# Nanobody mutations against a RelE/ParE family toxin

The target is a type II toxin-antitoxin system RelE/ParE family toxin from Alphaproteobacteria.

Target sequence: MTFRIVFRASARRDIEVLAGHSEIRWGKRQTRQYLDELESNIQQLVDNPLRYPEFEPRPNLRRMNCGRHAVFYAVEEGRIEIVRVLHVASDLNQLI

Starting nanobody, numbered sequentially along the chain: QVQLVESGGGLVQPGGSLRLSCAASRSSPGVFPMGWYRQAPGKERESVASHDGRFTTNYADSVKGRFTISRDNAKNTVYLQMNSLKPEDTAVYYCTTTNILFDERSWGQGTQVTVSS

Computed backbone of the complex, before any changes:
């Protein structure tokens, strides 16, 4: 089965925020490298959408850690929806 | 941004073949959508071939059966094998990819393909 990756508006906003914060703290070069790795990991979800564990407070979501962020996604027929991208130190129970 | 470096263009006689290559500068290998567009003088840029990074390919009707897109994901490189070239294939060929995080398309600088007797 072929999966299509889609992003929820909340995930788009999360990525914009983390990119902005990373650029201020680490500069453009390191931010590009971090974002390349994030993109690569998200794209690889199509190879094994169920690889990462369910997020038990919301079992319809799965959690993939990538660097200092957790990617929350849902697997549906023919698509993978990226729901949130949150710093691992944040209060995930409140934000999800 | 992703930088794209095309090569392989040139002058070839009708019926000849060329192989284009495009390497994407990325920190990690991956399954990124990549493709080829072309623009002939006085015409709009048009899609030629695309590869979704896995198994799905698409071709313009004018090139089906003559052109083949392929890729090496370990190198983030896409290829376009162009056979049975015709004068109407003369164009600047552009490599393209999309950054899925920001839904942004990036373009290479283009490589000239000229099919002339």
């Amino acid at each position: 089965m072929t999966f299509r990756i889609v992003f929820r508006a909340s995930a788009r906003r999360d990525i914009e925020v983390l990119a902005g914060h990373s650029e201020i703290r680490w500069g453009k070069r390191q931010t590009r490298q971090y974002l390349d790795e994030l993109e690569s990991n998200i794209q690889q979800l199509v190879d094994n959408p169920l690889r990462y564990p369910e997020f038990e407070p919301r079992p319809n979501l799965r959690r993939m850690n990538c660097g200092r962020h957790a990617v929350f996604y849902a697997v549906e027929e023919g698509r993978i929806e990226i729901v949130r991208v949150l710093h691992v130190a944040s209060d995930l129970n409140q934000l999800i | 941004q992703v930088q794209l470096v095309e090569s392989g263009g040139g002058l070839v006689q009708p019926g000849g073949s060329l192989r284009l290559s495009c390497a994407a500068s990325r920190s990690s290998p991956g399954v990124f959508p990549m493709g080829w567009y072309r623009q002939a003088p006085g015409k709009e840029r048009e899609s030629v071939a695309s590869h979704d990074g896995r198994f799905t390919t698409n071709y313009a009707d004018s090139v089906k059966g003559r052109f083949t897109i392929s890729r090496d994901n370990a190198k983030n490189t896409v290829y376009l094998q162009m056979n049975s070239l015709k004068p109407e294939d003369t164009a600047v060929y552009y490599c393209t990819t999309t950054n899925i995080l920001f839904d942004e398309r990036s373009w290479g600088q283009g490589t000239q393909v000229t099919v002339s007797s």

Every structure and change in binding here is a prediction, not a measurement.

## Positions in each CDR loop

Q: What does F55R do to predicted affinity?

A: It raises it, and this mutant becomes the running best. Neither Phe nor Arg at this CDR2 position touches the target steadily. Binder Val31 gains a backbone hydrogen bond to target Gln43 while binder Arg54 stops packing against target Asp47, but neither shift clearly explains the gain.

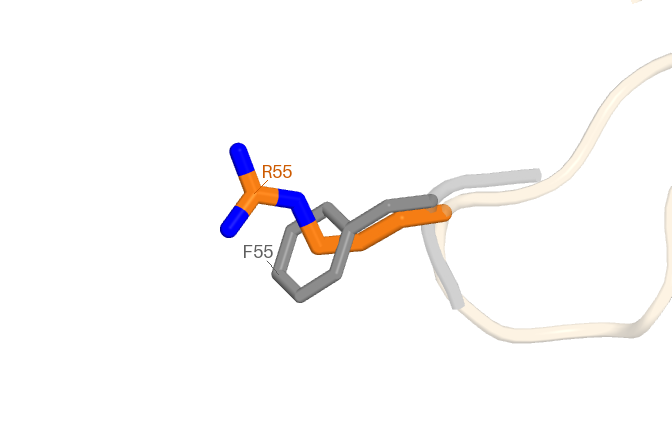
F55R, with no target residue near enough to draw; close-ups show old side chains in gray, new ones in orange and target residues in blue. Here and below, any dashes link polar atoms that lie close in one sampled model; the discussion ignores those that don't recur across predictions.

Q: Is T98I bad news for predicted binding?

A: No, it is roughly neutral, and Thr98 stays. Either side chain at this CDR3 position only grazes target Glu39. In CDR1, new bonds to target Asp36 may offset contacts lost with target Glu39, Ser40 and Gln43.

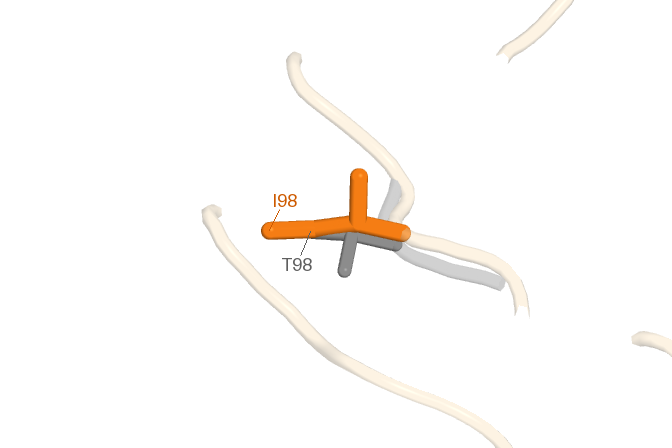
T98I, with no target residue close enough to show.

Q: Which way does predicted affinity move with R26I+S27E?

A: Downward, so the pair is dropped. In CDR1, Glu27 gains a salt bridge with target Arg32, but Ile26 merely packs against target Asp36, where Arg26 paired with target Glu39. Backbone bonds to target Ser40 and Gln43 also go. Neither mutation can be blamed individually.

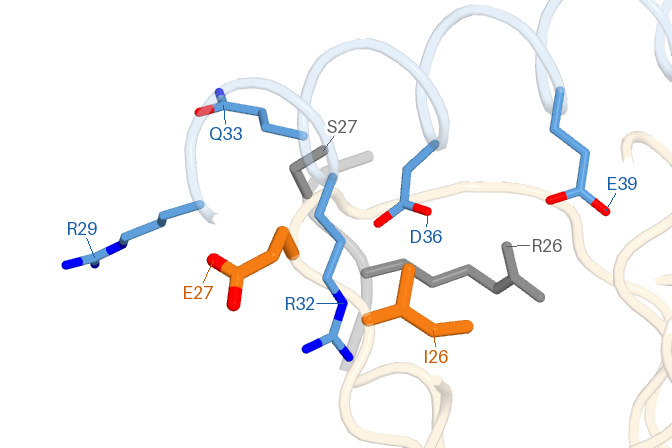
R26I+S27E beside target Arg32, Gln33, Asp36 and Glu39.

## CDR3

Q: Suppose N99K+I100L is introduced. What happens to binding?

A: It is predicted to weaken greatly, with no reliable placement on the target. In the running best, Asn99 hydrogen-bonds to target Glu39, and Ile100 packs against target Phe7, Glu39 and Gln43. A longer side chain at 99 or different branching at 100 could spoil that fit.

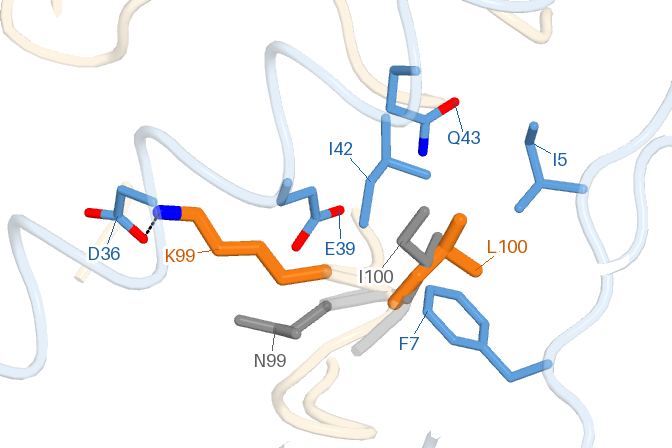
N99K+I100L near target Phe7, Glu39, Ile42 and Gln43.

Q: Is the D103G mutant preferred over the running best?

A: No, it is predicted to bind less well. Binder Asp103 only brushes target Arg12, and Gly103 makes no steady contact. Binder Phe32 also loses its packing against target Glu39 and Ser40, so the effect may be indirect.

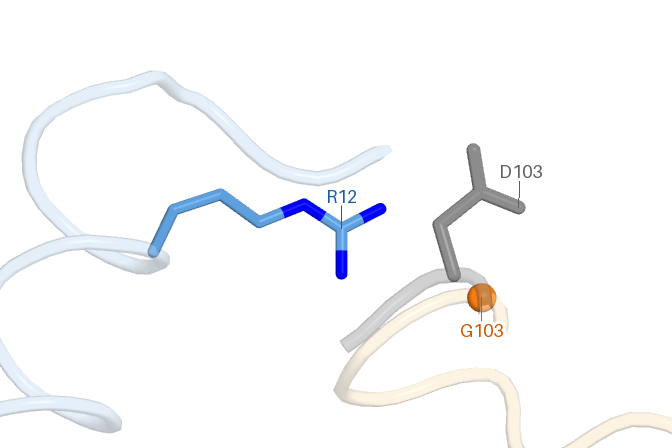
D103G beside target Arg12.

Q: What does F102L do to modelled affinity?

A: It lowers it. Binder Phe102 covers target Ile15 and Leu35, whereas Leu102 reaches only Leu35, and several CDR1 contacts shift or disappear. The larger ring probably spans this hydrophobic patch better, and it stays.

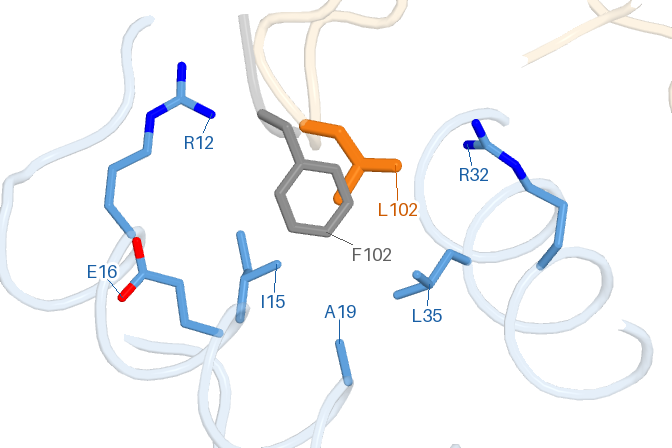
F102L with target Ile15, Leu35 and their neighbours.

## CDR1 and CDR3

Q: Does V31S hurt predicted binding?

A: No, it makes little difference, and Val31 is retained. Both versions of this CDR1 residue bond to target Gln43 through the backbone, which likely explains the tolerance.

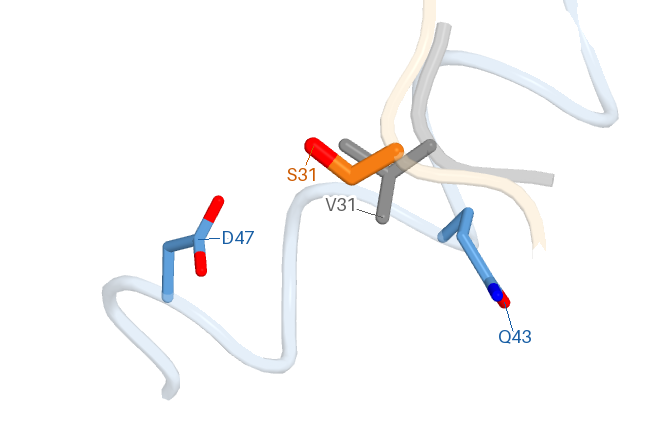
V31S near target Gln43 and Asp47.

Q: Where does R26P take predicted affinity?

A: Down. Binder Pro26 packs against target Arg32 but cannot replace Arg26's salt bridge with target Glu39, and CDR1 loses backbone bonds to target Asp36, Ser40 and Gln43. As with the Ile26 mutant, removing positive charge from this acidic surface may contribute.

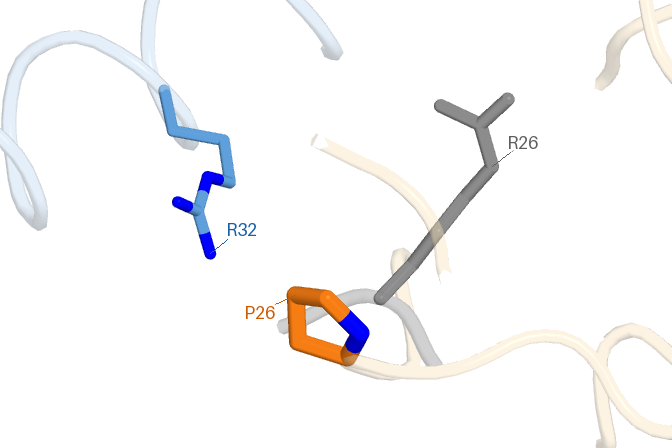
R26P near target Arg32, with the old binder laid onto the new pose.

Q: What would happen if the binder carried L101E?

A: Predicted binding falls sharply, leaving no credible pose. In CDR3, Leu101 nestles against target Phe7, Ile15, Leu35, Leu38 and Glu39. Burying a carboxylate among mostly hydrophobic residues, beside another acid, is probably very costly.

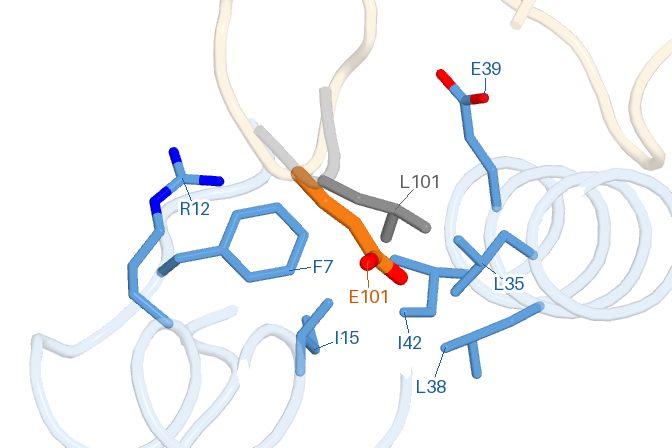
L101E laid onto the earlier pose, among target Phe7, Ile15, Leu35, Leu38 and Glu39.

Q: Would P29A+D103S be chosen over the running best?

A: No, it is predicted to bind far worse, and its position is uncertain. Binder Pro29 normally makes a backbone bond to target Ser40, while binder Asp103 skims target Arg12. Losing proline could loosen CDR1, but the two effects cannot be separated.

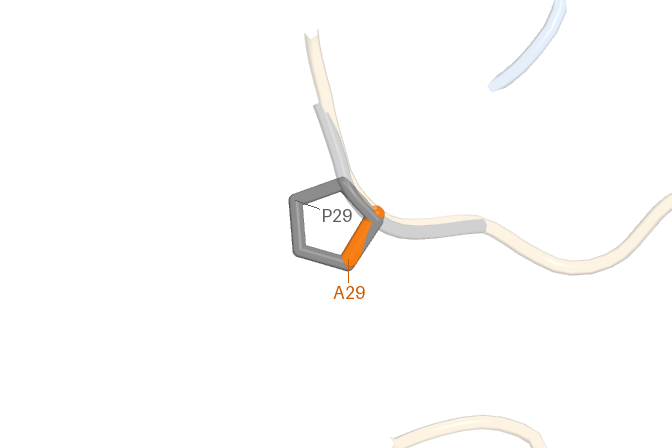
P29A, with no target residue within drawing range.

## CDR2 and its companion loops

Q: How does R54D affect predicted affinity?

A: It lowers it greatly, and no dependable pose emerges. In CDR2, Arg54 packs against target Val46 and forms a salt bridge with target Asp47. Reversing the charge likely turns attraction into repulsion.

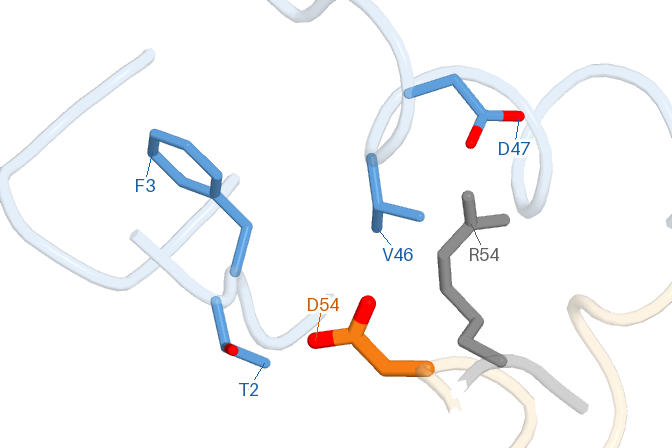
R54D laid onto the earlier pose, near target Val46 and Asp47.

Q: Is D52I+D103G bad news for predicted binding?

A: No, it rises greatly, and this mutant becomes the running best, retaining F55R. In CDR2, Asp52 had no steady contact, whereas Ile52 makes a backbone hydrogen bond to target Gln43. Binder Gly103, like Asp103, only grazes target Arg12. CDR1 trades backbone bonds to target Ser40 and Gln43 for contacts with target Arg32 and Gln33, plus a salt bridge from Arg26 to target Asp36.

Shedding two acids may help against this acidic surface. Yet D103G alone was unfavorable and D52I is never tried alone, so the credit belongs to the pair.

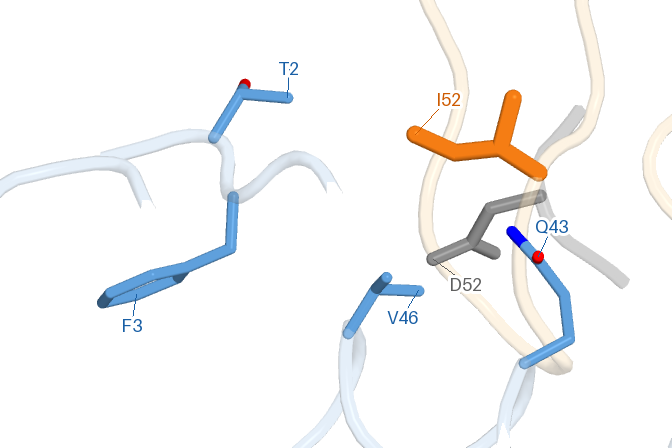
D52I near target Phe3, Gln43 and Val46, with the old binder laid onto the new pose.

Q: In which direction does F32P+G53E push modelled affinity?

A: Steeply downward, with no trustworthy pose. In the running best, CDR1's Phe32 lies against target Asp36, Glu39 and Ser40, and CDR2's Gly53 sits at the edge of target Val46 and Asp47. Removing the ring, placing an acid near Asp47, or both could be responsible.

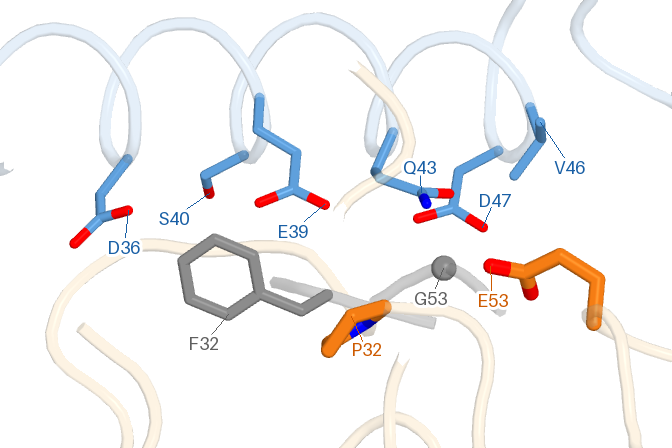
F32P+G53E with target Asp36, Glu39, Ser40, Val46 and Asp47.

Q: Suppose the binder takes on R55T+F102Y. What follows?

A: Binding is expected to be much weaker, and the complex cannot be modelled confidently. Binder Arg55 now makes a backbone bond to target Asp47, and binder Phe102 still covers target Ile15 and Leu35. Threonine removes a positive charge near an acid and tyrosine brings a hydroxyl to a hydrophobic patch; either might matter.

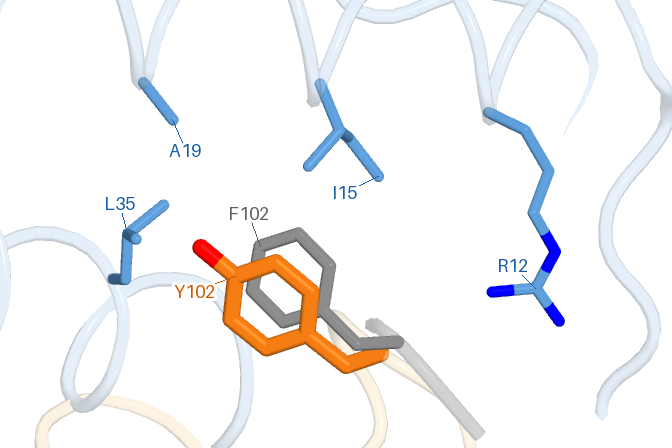
F102Y laid onto the earlier pose, beside target Arg12, Ile15, Ala19 and Leu35.

Q: Is R54H+L101E preferable to the running best?

A: No, its predicted binding is far poorer, with no settled pose. Binder Arg54 currently hydrogen-bonds to target Gln44 and, through its backbone, to target Asp47, while binder Leu101 occupies the hydrophobic patch. L101E was very damaging alone and could suffice here, so this says little about histidine.

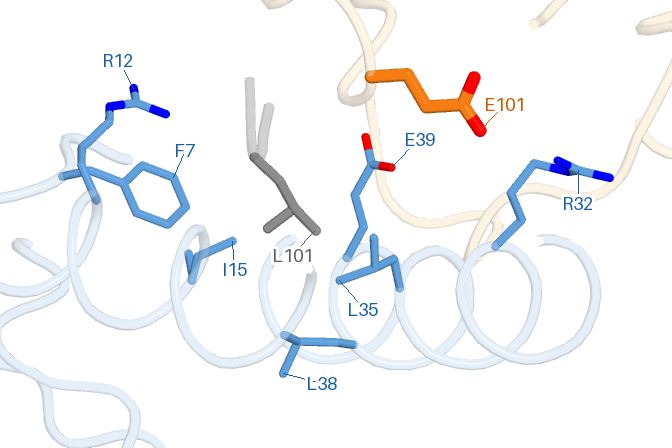
L101E laid onto the earlier pose, facing target Phe7, Ile15, Leu35 and Glu39.

Q: What does T56Q+G103L do to computed affinity?

A: It cuts it sharply, and the binder cannot be placed reliably. In CDR2, Thr56 bonds to target Asp47 through both backbone and side chain, a geometry the longer glutamine may miss. Leucine could also strain CDR3 where Gly103 brushes target Arg12. Their shares are unknown.

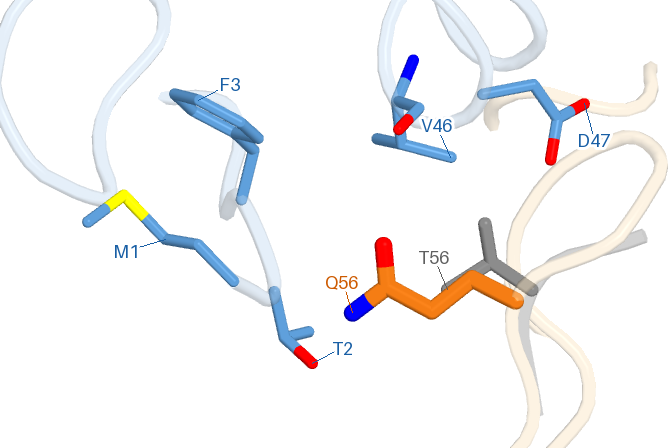
T56Q laid onto the earlier pose, near target Thr2, Phe3, Val46 and Asp47.

Q: Does predicted binding suffer with S27W+P33H?

A: Yes, severely, and no convincing pose is found. In CDR1, Ser27 fits against target Arg32 and Gln33 with a backbone bond to target Asp36, while Pro33 rests on target Gln43. Either larger ring may crowd the interface.

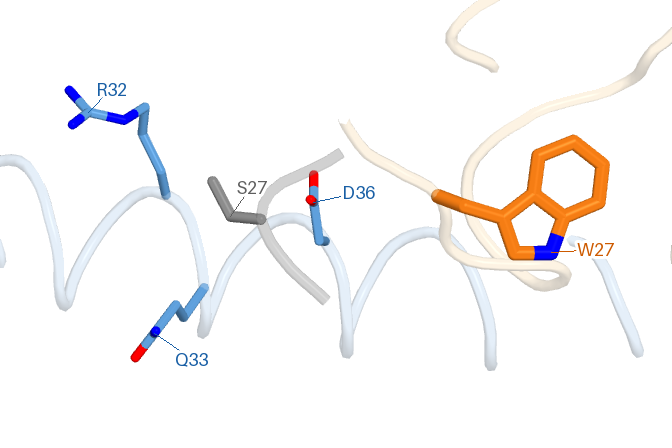
S27W laid onto the earlier pose, beside target Arg32, Gln33 and Asp36.

## What the target wants

The best design overall carries D52I+F55R+D103G. It has a confidently modelled interface and is predicted to bind far better than the starting nanobody.

Final sequence: QVQLVESGGGLVQPGGSLRLSCAASRSSPGVFPMGWYRQAPGKERESVASHIGRRTTNYADSVKGRFTISRDNAKNTVYLQMNSLKPEDTAVYYCTTTNILFGERSWGQGTQVTVSS

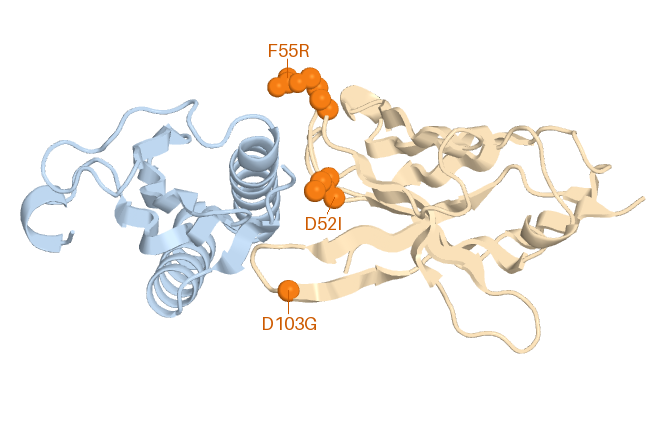
The final complex, with the target pale blue, the binder pale orange and the side chains changed from the start as orange spheres.

The predictions favor hydrophobic CDR3 side chains against target Phe7, Ile15, Leu35 and Ile42: Ile100, Leu101 and the aromatic Phe102, with backbone bonds to target Arg12 and Glu39. Single mutations support Leu101 and Phe102 most directly.

Along the target's acidic helix, they favor binder Arg26 pairing with Asp36 and Glu39, with binder Phe32 packed alongside. Near target Gln43, Gln44 and Asp47, they favor a CDR2 with Arg54, Arg55 and the short, polar Thr56. Binder Ile52 and Gly103 are supported only together, while binder positions 31 and 98 tolerate the swaps tried.

Above all, the predictions argue against an acid at binder position 54 or 101, and also against proline at 26 or a smaller side chain at 102.